User: The target is GYD domain-containing protein: MATYVMLTNLTDEGRKTVKANPKRLKEVNKEVEAMGVKILAQYALLGPYDFINILEAPDNKTITKVALELGSRGTLQTMTMAAMPVDELSE

The starting nanobody is: QVQLQESGGGLVMTGGSLRLSCAVSGRTFSISALAWFRQAPGKEREFVSGMGLLTGFTYSADSVKDRFTISRDKTKNTVYLQMNSLKPEDTAVYYCAAIDKSRLGFMGSSDIYDYWGQGTQVTVSS

Folding the sequences together gives this model.
């Protein structure tokens, strides 16, 4: 299992969806978890990105499929980074 | 415009198998996901199994995940539902559905699907 940071932005279509039906944001979480990714933490942001997600996934292939599937509907754009605890660098 | 046509329904004994087909025609390149839903008499339509067409990701409802398998023939624009170990409670009209428009949501939620087929009856007898 590896840790990832995913920054997301709503597109114009995504913002329209959230305005019309705010519960849809949490429904996206169900789909992400159905694809084998665990959401460790999630925050709404101020600034150039709308959300940050701290994710746990078995491998790069799994997280790549999530990013592609989310982007395929045109409601989100994602930026994903591999991550690790800072303490692992001191060992 | 996307058109969905289900086939393969019928009468089968408990413990039997059926394979449903959903033929997809029209402007198919914009379809992001396909799924099967079912509706039994007097019940709400419920999600059965679905597939993301870009990645091949599949997801099935807990009640069927060890008995039903969704698959795709990449060359024929056809999605299948293999139903094994059928039970009387699987009796329903089965619908194929597709997501064509931008929708934020969960594949298991019927309200994000833009196109629906006419349905095919599956009847499981004791």
């Amino acid at each position: 299992m590896a840790t990832y940071v995913m920054l997301t932005n709503l597109t114009d279509e995504g913002r329209k969806t959230v305005k019309a039906n705010p519960k849809r944001l949490k429904e996206v979480n169900k789909e992400v978890e159905a694809m084998g990714v665990k959401i460790l933490a999630q925050y709404a942001l101020l600034g150039p990105y709308d959300f940050i997600n701290i994710l746990e996934a078995p491998d790069n292939k799994t997280i790549t499929k999530v990013a592609l599937e989310l982007g395929s509907r045109g409601t989100l754009q994602t930026m994903t980074m591999a991550a690790m605890p800072v303490d692992e660098l001191s060992e | 415009q996307v058109q969905l046509q289900e086939s393969g329904g019928g009468l089968v004994m408990t413990g039997g198998s059926l394979r449903l087909s959903c033929a997809v025609s029209g402007r198919t390149f914009s379809i992001s996901a396909l799924a099967w839903f079912r509706q039994a008499p007097g019940k709400e339509r419920e999600f059965v199994s679905g597939m993301g067409l870009l990645t091949g990701f599949t997801y099935s409802a807990d009640s069927v995940k060890d008995r039903f398998t969704i698959s795709r023939d990449k060359t024929k624009n056809t999605v299948y539902l293999q139903m094994n170990s059928l039970k009387p409670e699987d009796t329903a009209v089965y619908y194929c559905a597709a997501i064509d428009k931008s929708r934020l949501g969960f594949m298991g939620s019927s309200d994000i699907y833009d196109y629906w087929g006419q349905g095919t009856q599956v009847t499981v007898s004791s």

Advisor: Every structure and binding effect here is a computer prediction, not a measurement.

User: Numbering sequentially along each chain, say whether the binder mutations p.Tyr59Ala, p.Leu104Trp and p.Asp111Glu hurt or help binding. The start has no reliable pose, so their original contacts are unknown.

Advisor: They are predicted to hurt. No convincing pose emerges to explain why, and the start remains the working design.

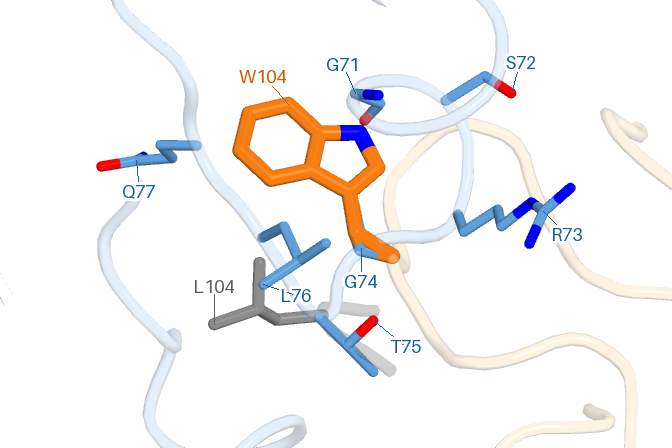
The binder's p.Leu104Trp is overlaid near target Arg73, Thr75 and Leu76, with the old side chain gray, the new one orange and target residues blue. Each close-up shows one of several predicted models, with close polar atoms joined by dashes; the description keeps to bonds found in a majority of the models.

User: Can I order p.Phe106Tyr with p.Asp111Glu without worrying about losing binding? Both sit in CDR3, with no established contacts.

Advisor: No, predicted binding drops. The pose stays uncertain, and neither mutation is kept.

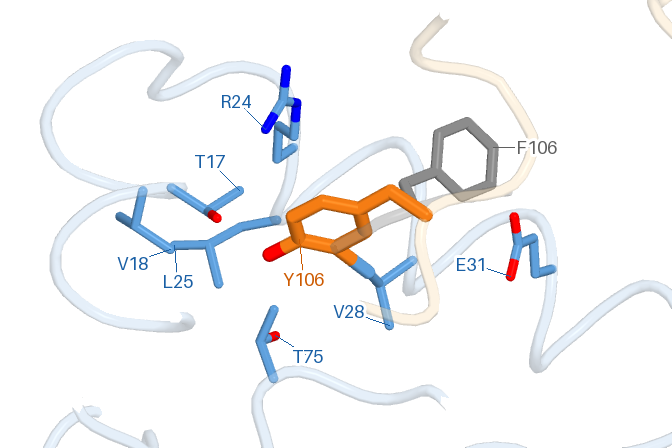
An overlay shows p.Phe106Tyr near target Arg24, Val28 and Glu31.

User: Hypothetically, would p.Gly105Phe and p.Ser109Val, also in CDR3 without known partners, make the binder worse or better?

Advisor: Worse, in the model. Both add hydrophobic bulk, but without a dependable pose the cause is unclear. The start stays.

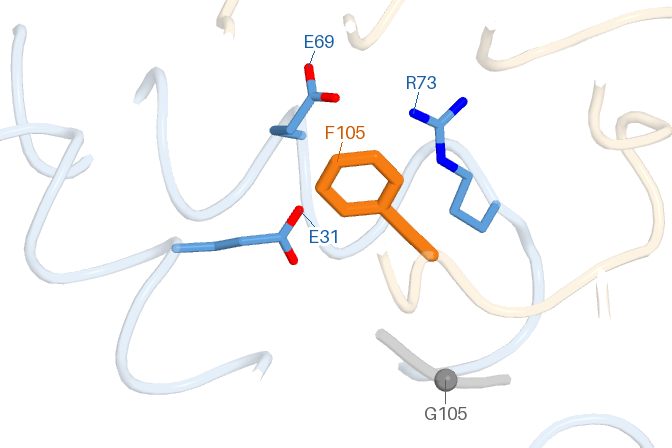
An overlay shows p.Gly105Phe near target Glu31, Glu69 and Arg73.

User: Does p.Ser102Gly reduce affinity? This CDR3 serine has no defined contacts either.

Advisor: No, it raises predicted affinity and becomes the working design. A credible pose appears, with the Gly102 backbone hydrogen-bonding to target Thr17 and to the backbone of target Arg73. Losing the side chain probably lets the loop approach closely or bend in a way serine disfavors.

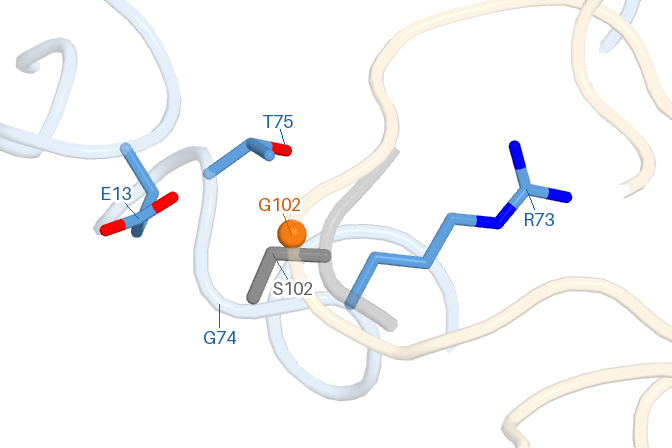
The p.Ser102Gly site is shown with target Glu13, Arg73, Gly74 and Thr75.

User: Do p.Leu104Ser and p.Asp111Glu hurt or help? Leu104 nestles against target Thr17, Val28, Thr75 and Leu76. Asp111 forms a salt bridge with target Lys23 and a backbone hydrogen bond to Arg24, close to the like-charged Glu27.

Advisor: They hurt predicted binding badly and are discarded. The pose becomes unreliable. Serine probably cannot fill leucine's niche, though the longer acid may contribute too.

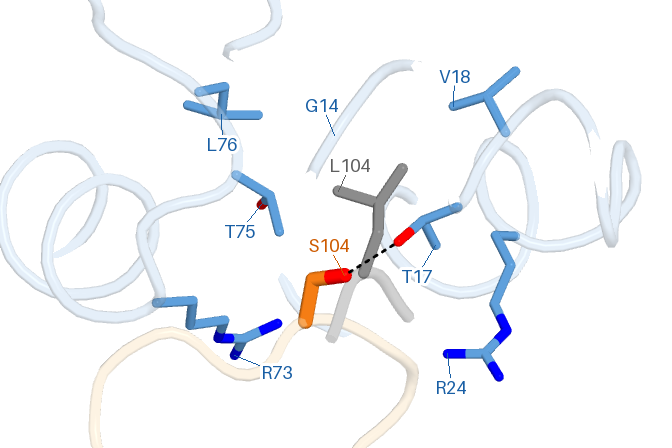
The p.Leu104Ser site is shown with target Thr17, Arg24, Thr75 and Leu76.

User: Can I safely order p.Tyr59Val with p.Gly105Val? Tyr59, in CDR2, rests on target Ala34, and the Gly105 backbone hydrogen-bonds to target Arg73.

Advisor: No, expect a steep drop, so the working design stands. No clear pose survives. A branched side chain at 105 may crowd the loop, but the mutations cannot be separated here.

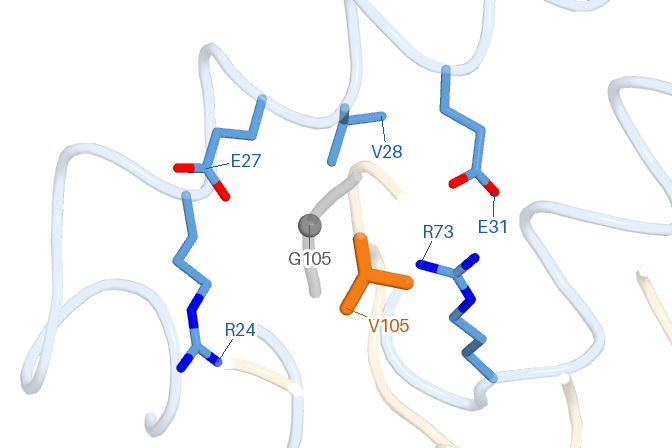
The p.Gly105Val variant is laid onto the earlier pose near target Val28, Glu31 and Arg73.

User: Would p.Lys101Glu and p.Ile112Lys make it worse or better? In CDR3, Lys101 grazes target Ser72 and Arg73, while Ile112 lies against target Arg24.

Advisor: Much worse, by prediction, and both are dropped. The pose is no longer trustworthy. Lysine at 112 could trade useful packing for repulsion from that arginine, although the charge reversal at 101 may also matter.

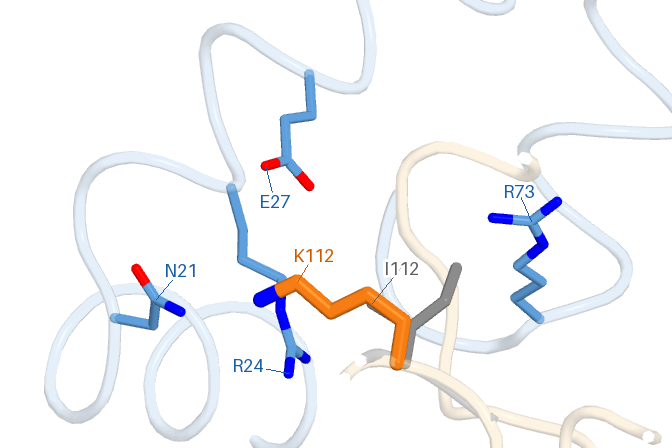
The p.Ile112Lys variant is laid onto the earlier pose near target Asn21, Arg24 and Glu27.

User: Do p.Gly52Ser and p.Lys101Gly reduce affinity? Gly52, in CDR2, just brushes target Glu69, and Lys101 has its light contact with target Ser72 and Arg73.

Advisor: Yes, predicted affinity falls sharply and the pose becomes uncertain, so neither stays. Such faint contacts don't explain the loss; altered loop shape might.

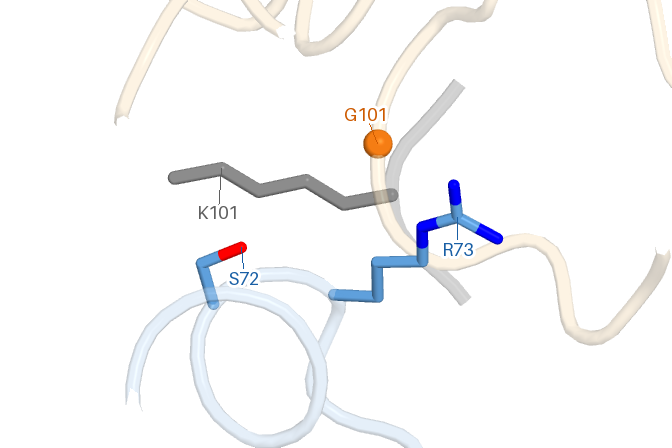
The p.Lys101Gly site is shown with target Ser72 and Arg73.

User: Say whether p.Arg103Lys hurts or helps. This CDR3 arginine skims target Thr17, Arg24, Arg73 and Thr75.

Advisor: Neither, according to the prediction. Lysine keeps the positive charge and the same glancing contacts, suggesting that arginine's particular head group adds little. The working design retains Arg103.

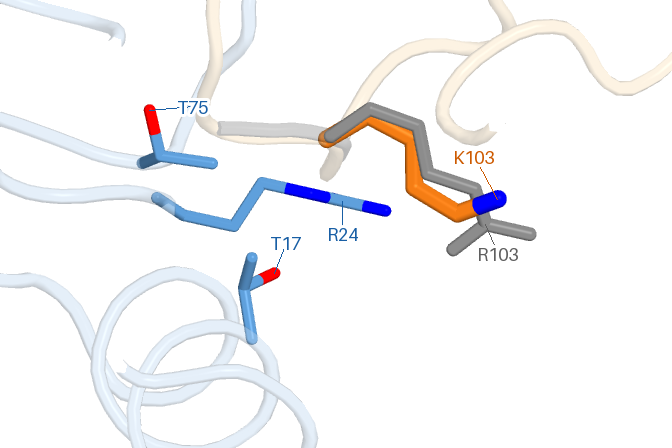
The p.Arg103Lys site is shown with target Thr17, Arg24 and Thr75.

User: Can I order p.Gly102Ser with p.Phe106Asp without losing binding? Gly102 has its backbone bonds to target Thr17 and Arg73, and Phe106 lies across target Glu27, Lys30 and Glu31.

Advisor: No, modelled binding collapses along with confidence in the pose, and both are rejected. Restoring serine undoes the earlier gain, while aspartate removes a packing ring and likely faces repulsion from the glutamates.

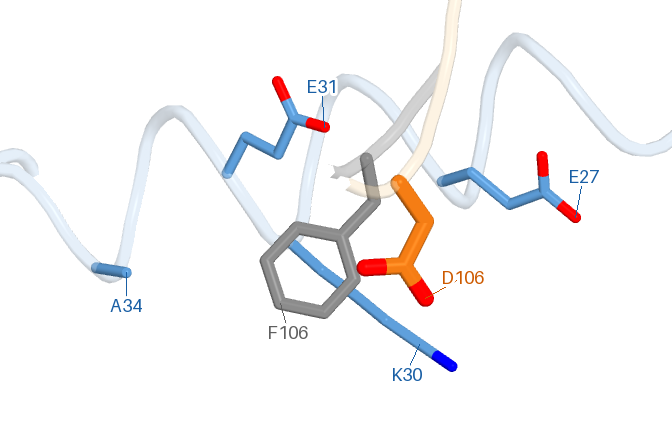
The p.Phe106Asp site is shown with target Glu27, Lys30 and Glu31.

User: Hypothetically, are p.Phe57Tyr and p.Ile99Met worse or better? Phe57, in CDR2, leans on target Ala34 and Met35, while Ile99, in CDR3, hardly reaches target Arg73.

Advisor: Better, in the model, and both join the working design. Tyr57 and Met99 keep the same contacts, which leaves the gain unexplained. Tyrosine's hydroxyl may suit the nearby acidic surface, but neither mutation can take sole credit.

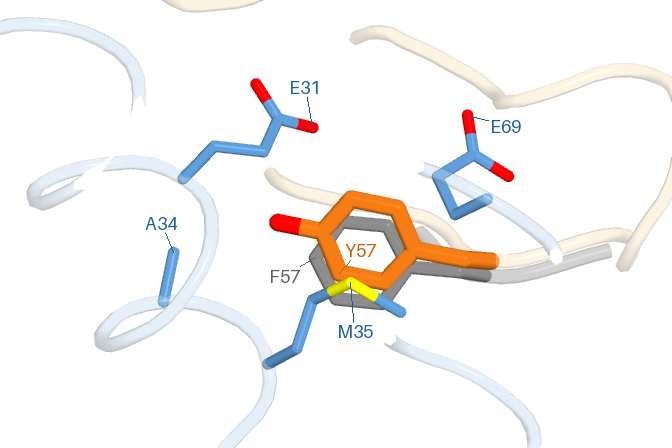
The p.Phe57Tyr site is shown with target Glu31, Ala34, Met35 and Glu69.

User: Do p.Leu54Val and p.Tyr59Asn reduce affinity? In CDR2, Leu54 presses against target Leu68 and Ser72, and Tyr59 against target Ala34.

Advisor: No, they raise predicted affinity, and both are carried forward. Val54 keeps only target Ser72, Asn59 lightly touches target Glu31 and Ala34, and the binder's Tyr57 stops packing against Ala34. Less contact doesn't explain a gain, though smaller side chains may let the loop settle. Since Tyr59 is dispensable, p.Gly105Val looks the likelier culprit in its earlier pairing.

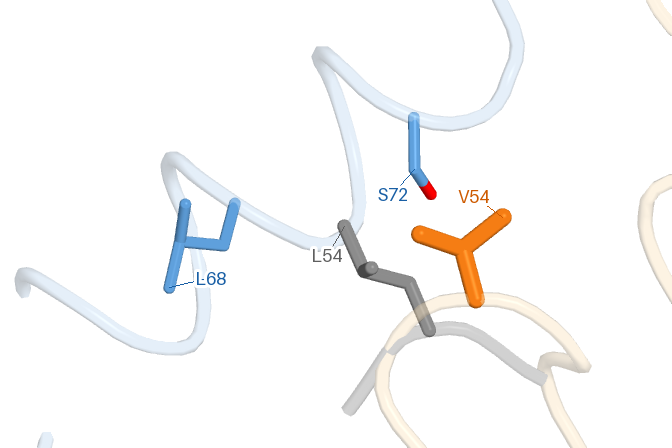
The p.Leu54Val site is shown with target Leu68 and Ser72.

User: Do p.Leu104Ser and p.Ile112Ala hurt or help? Leu104 now sits among target Thr17, Arg24, Leu25, Val28 and Thr75, with a backbone hydrogen bond to Arg24. Ile112 also lies against that arginine.

Advisor: They hurt severely in the prediction, leaving no dependable pose, and are set aside. Both strip away hydrophobic packing. This second loss involving Ser104 points toward leucine as an anchor, without isolating it.

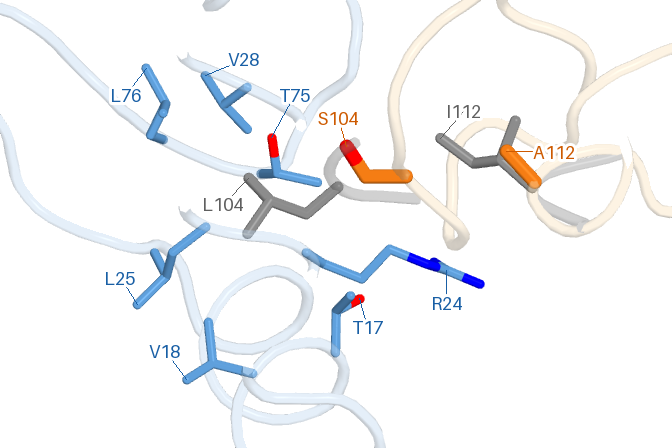
The p.Leu104Ser and p.Ile112Ala variant is laid onto the earlier pose near target Arg24, Leu25 and Val28.

User: Can I order p.Gly105Glu alone without worry? Gly105 still bonds to target Arg73 through its backbone.

Advisor: No, predicted binding plunges and the pose is unresolved, so glycine stays. Phenylalanine and valine here also appeared in poorer designs, suggesting that this position needs glycine's small size or flexibility. Target Glu27 may additionally repel an acid.

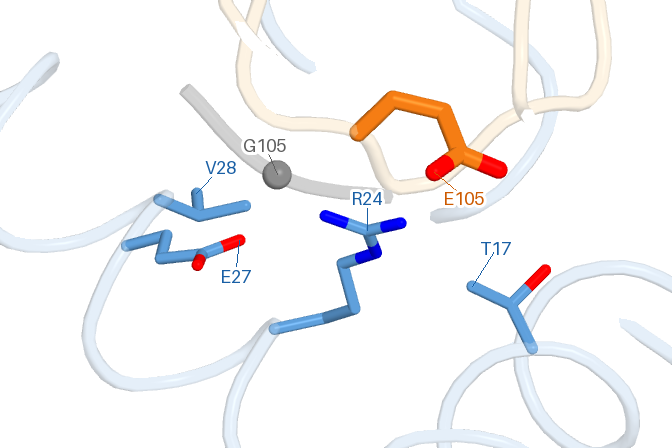
The p.Gly105Glu site is shown with target Arg24, Glu27 and Val28.

User: Would p.Thr55Tyr, p.Leu104Asn and p.Phe106Gly be worse or better? Thr55, in CDR2, contacts target Leu68 and Glu69, hydrogen-bonding to the latter. Leu104 fills its niche by target Leu25 and Val28, and Phe106 covers target Glu27, Lys30 and Glu31.

Advisor: Far worse, as computed, and none is kept. There is no credible pose. Losing two hydrophobic side chains while enlarging a hydrogen-bonding one offers several possible causes.

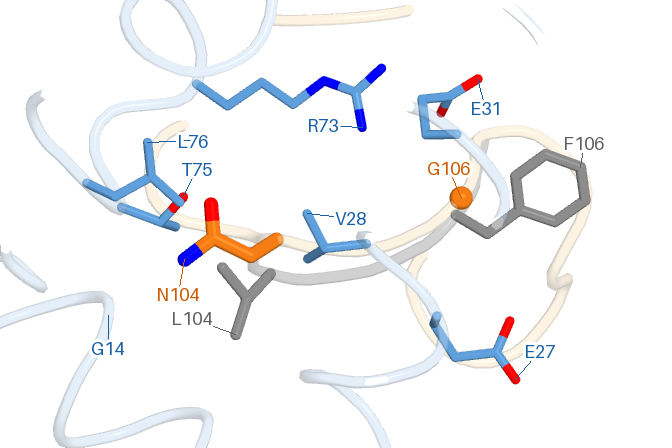
The variant with p.Leu104Asn and p.Phe106Gly is laid onto the earlier pose near target Glu27, Val28, Glu31 and Thr75.

User: Do p.Ser32Ala, p.Asp100Ser and p.Gly108Ala reduce affinity? Ser32, in CDR1, rests against target Arg73, while the two CDR3 residues make no lasting contact.

Advisor: No, they raise predicted affinity, and all enter the working design. Ala32 still meets target Arg73, and Ser100 and Ala108 remain without steady partners. The contacts don't explain the improvement; alanine at 108 might stiffen the loop.

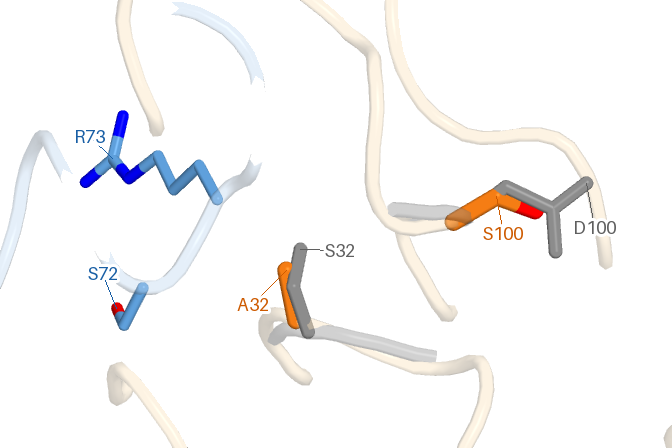
The p.Ser32Ala and p.Asp100Ser sites are shown with target Ser72 and Arg73.

User: Say whether p.Ser110Arg hurts or helps. This CDR3 serine has no consistent contact with the target.

Advisor: Neither, in the model. Arginine finds no steady partner either, probably because the position is exposed to solvent. Serine stays.

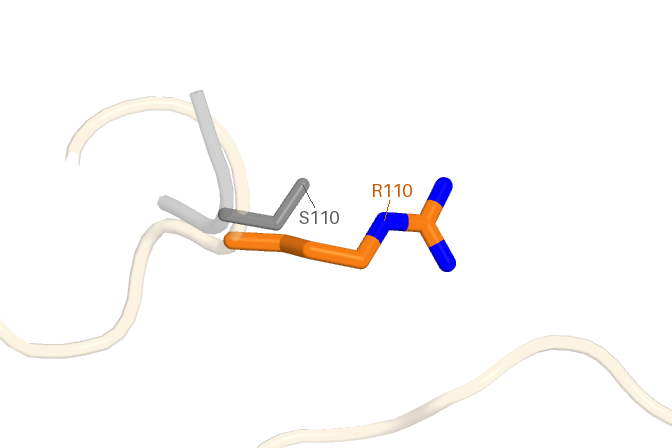
The p.Ser110Arg site is shown, with no target residue close enough to draw.

User: Which design is best overall, and what does this target want?

Advisor: The best carries p.Ser32Ala, p.Leu54Val, p.Phe57Tyr, p.Tyr59Asn, p.Ile99Met, p.Asp100Ser, p.Ser102Gly and p.Gly108Ala. It has a confidently modelled interface and is predicted to bind far better than the start.

Its sequence is: QVQLQESGGGLVMTGGSLRLSCAVSGRTFSIAALAWFRQAPGKEREFVSGMGLVTGYTNSADSVKDRFTISRDKTKNTVYLQMNSLKPEDTAVYYCAAMSKGRLGFMASSDIYDYWGQGTQVTVSS

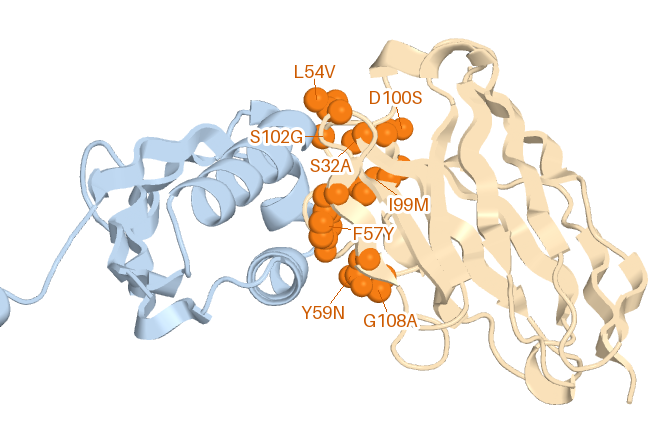
The final complex shows the target in pale blue, the binder in pale orange and side chains that differ from the start as orange spheres.

The predictions favor a CDR3 that lies close against the target's helices. The firmest evidence is for glycine at binder positions 102 and 105, allowing backbone bonds to target Thr17 and Arg73. They also appear to favor hydrophobic Leu104 in the niche by target Leu25 and Val28, and aromatic Phe106 across target Glu27, Lys30 and Glu31. Further hydrogen bonds join the binder's Met107 backbone to target Glu31, its Ser109 to Glu27 and its Asp111 backbone to Arg24.

Alongside, they favor compact binder residues: Ala32 against target Arg73, Val54 against Ser72, and Thr55 bonding to Glu69. The binder's Tyr57 ends up against target Glu31, Met35 and Glu69, hydrogen-bonding to Glu31. Binder position 103 tolerates lysine, and 110 arginine.

The predictions argue against side chains at binder positions 102 and 105. On evidence from combined mutations only, they also discourage small or polar replacements for the binder's Leu104, Phe106 and Ile112, and replacing its Lys101 or Asp111.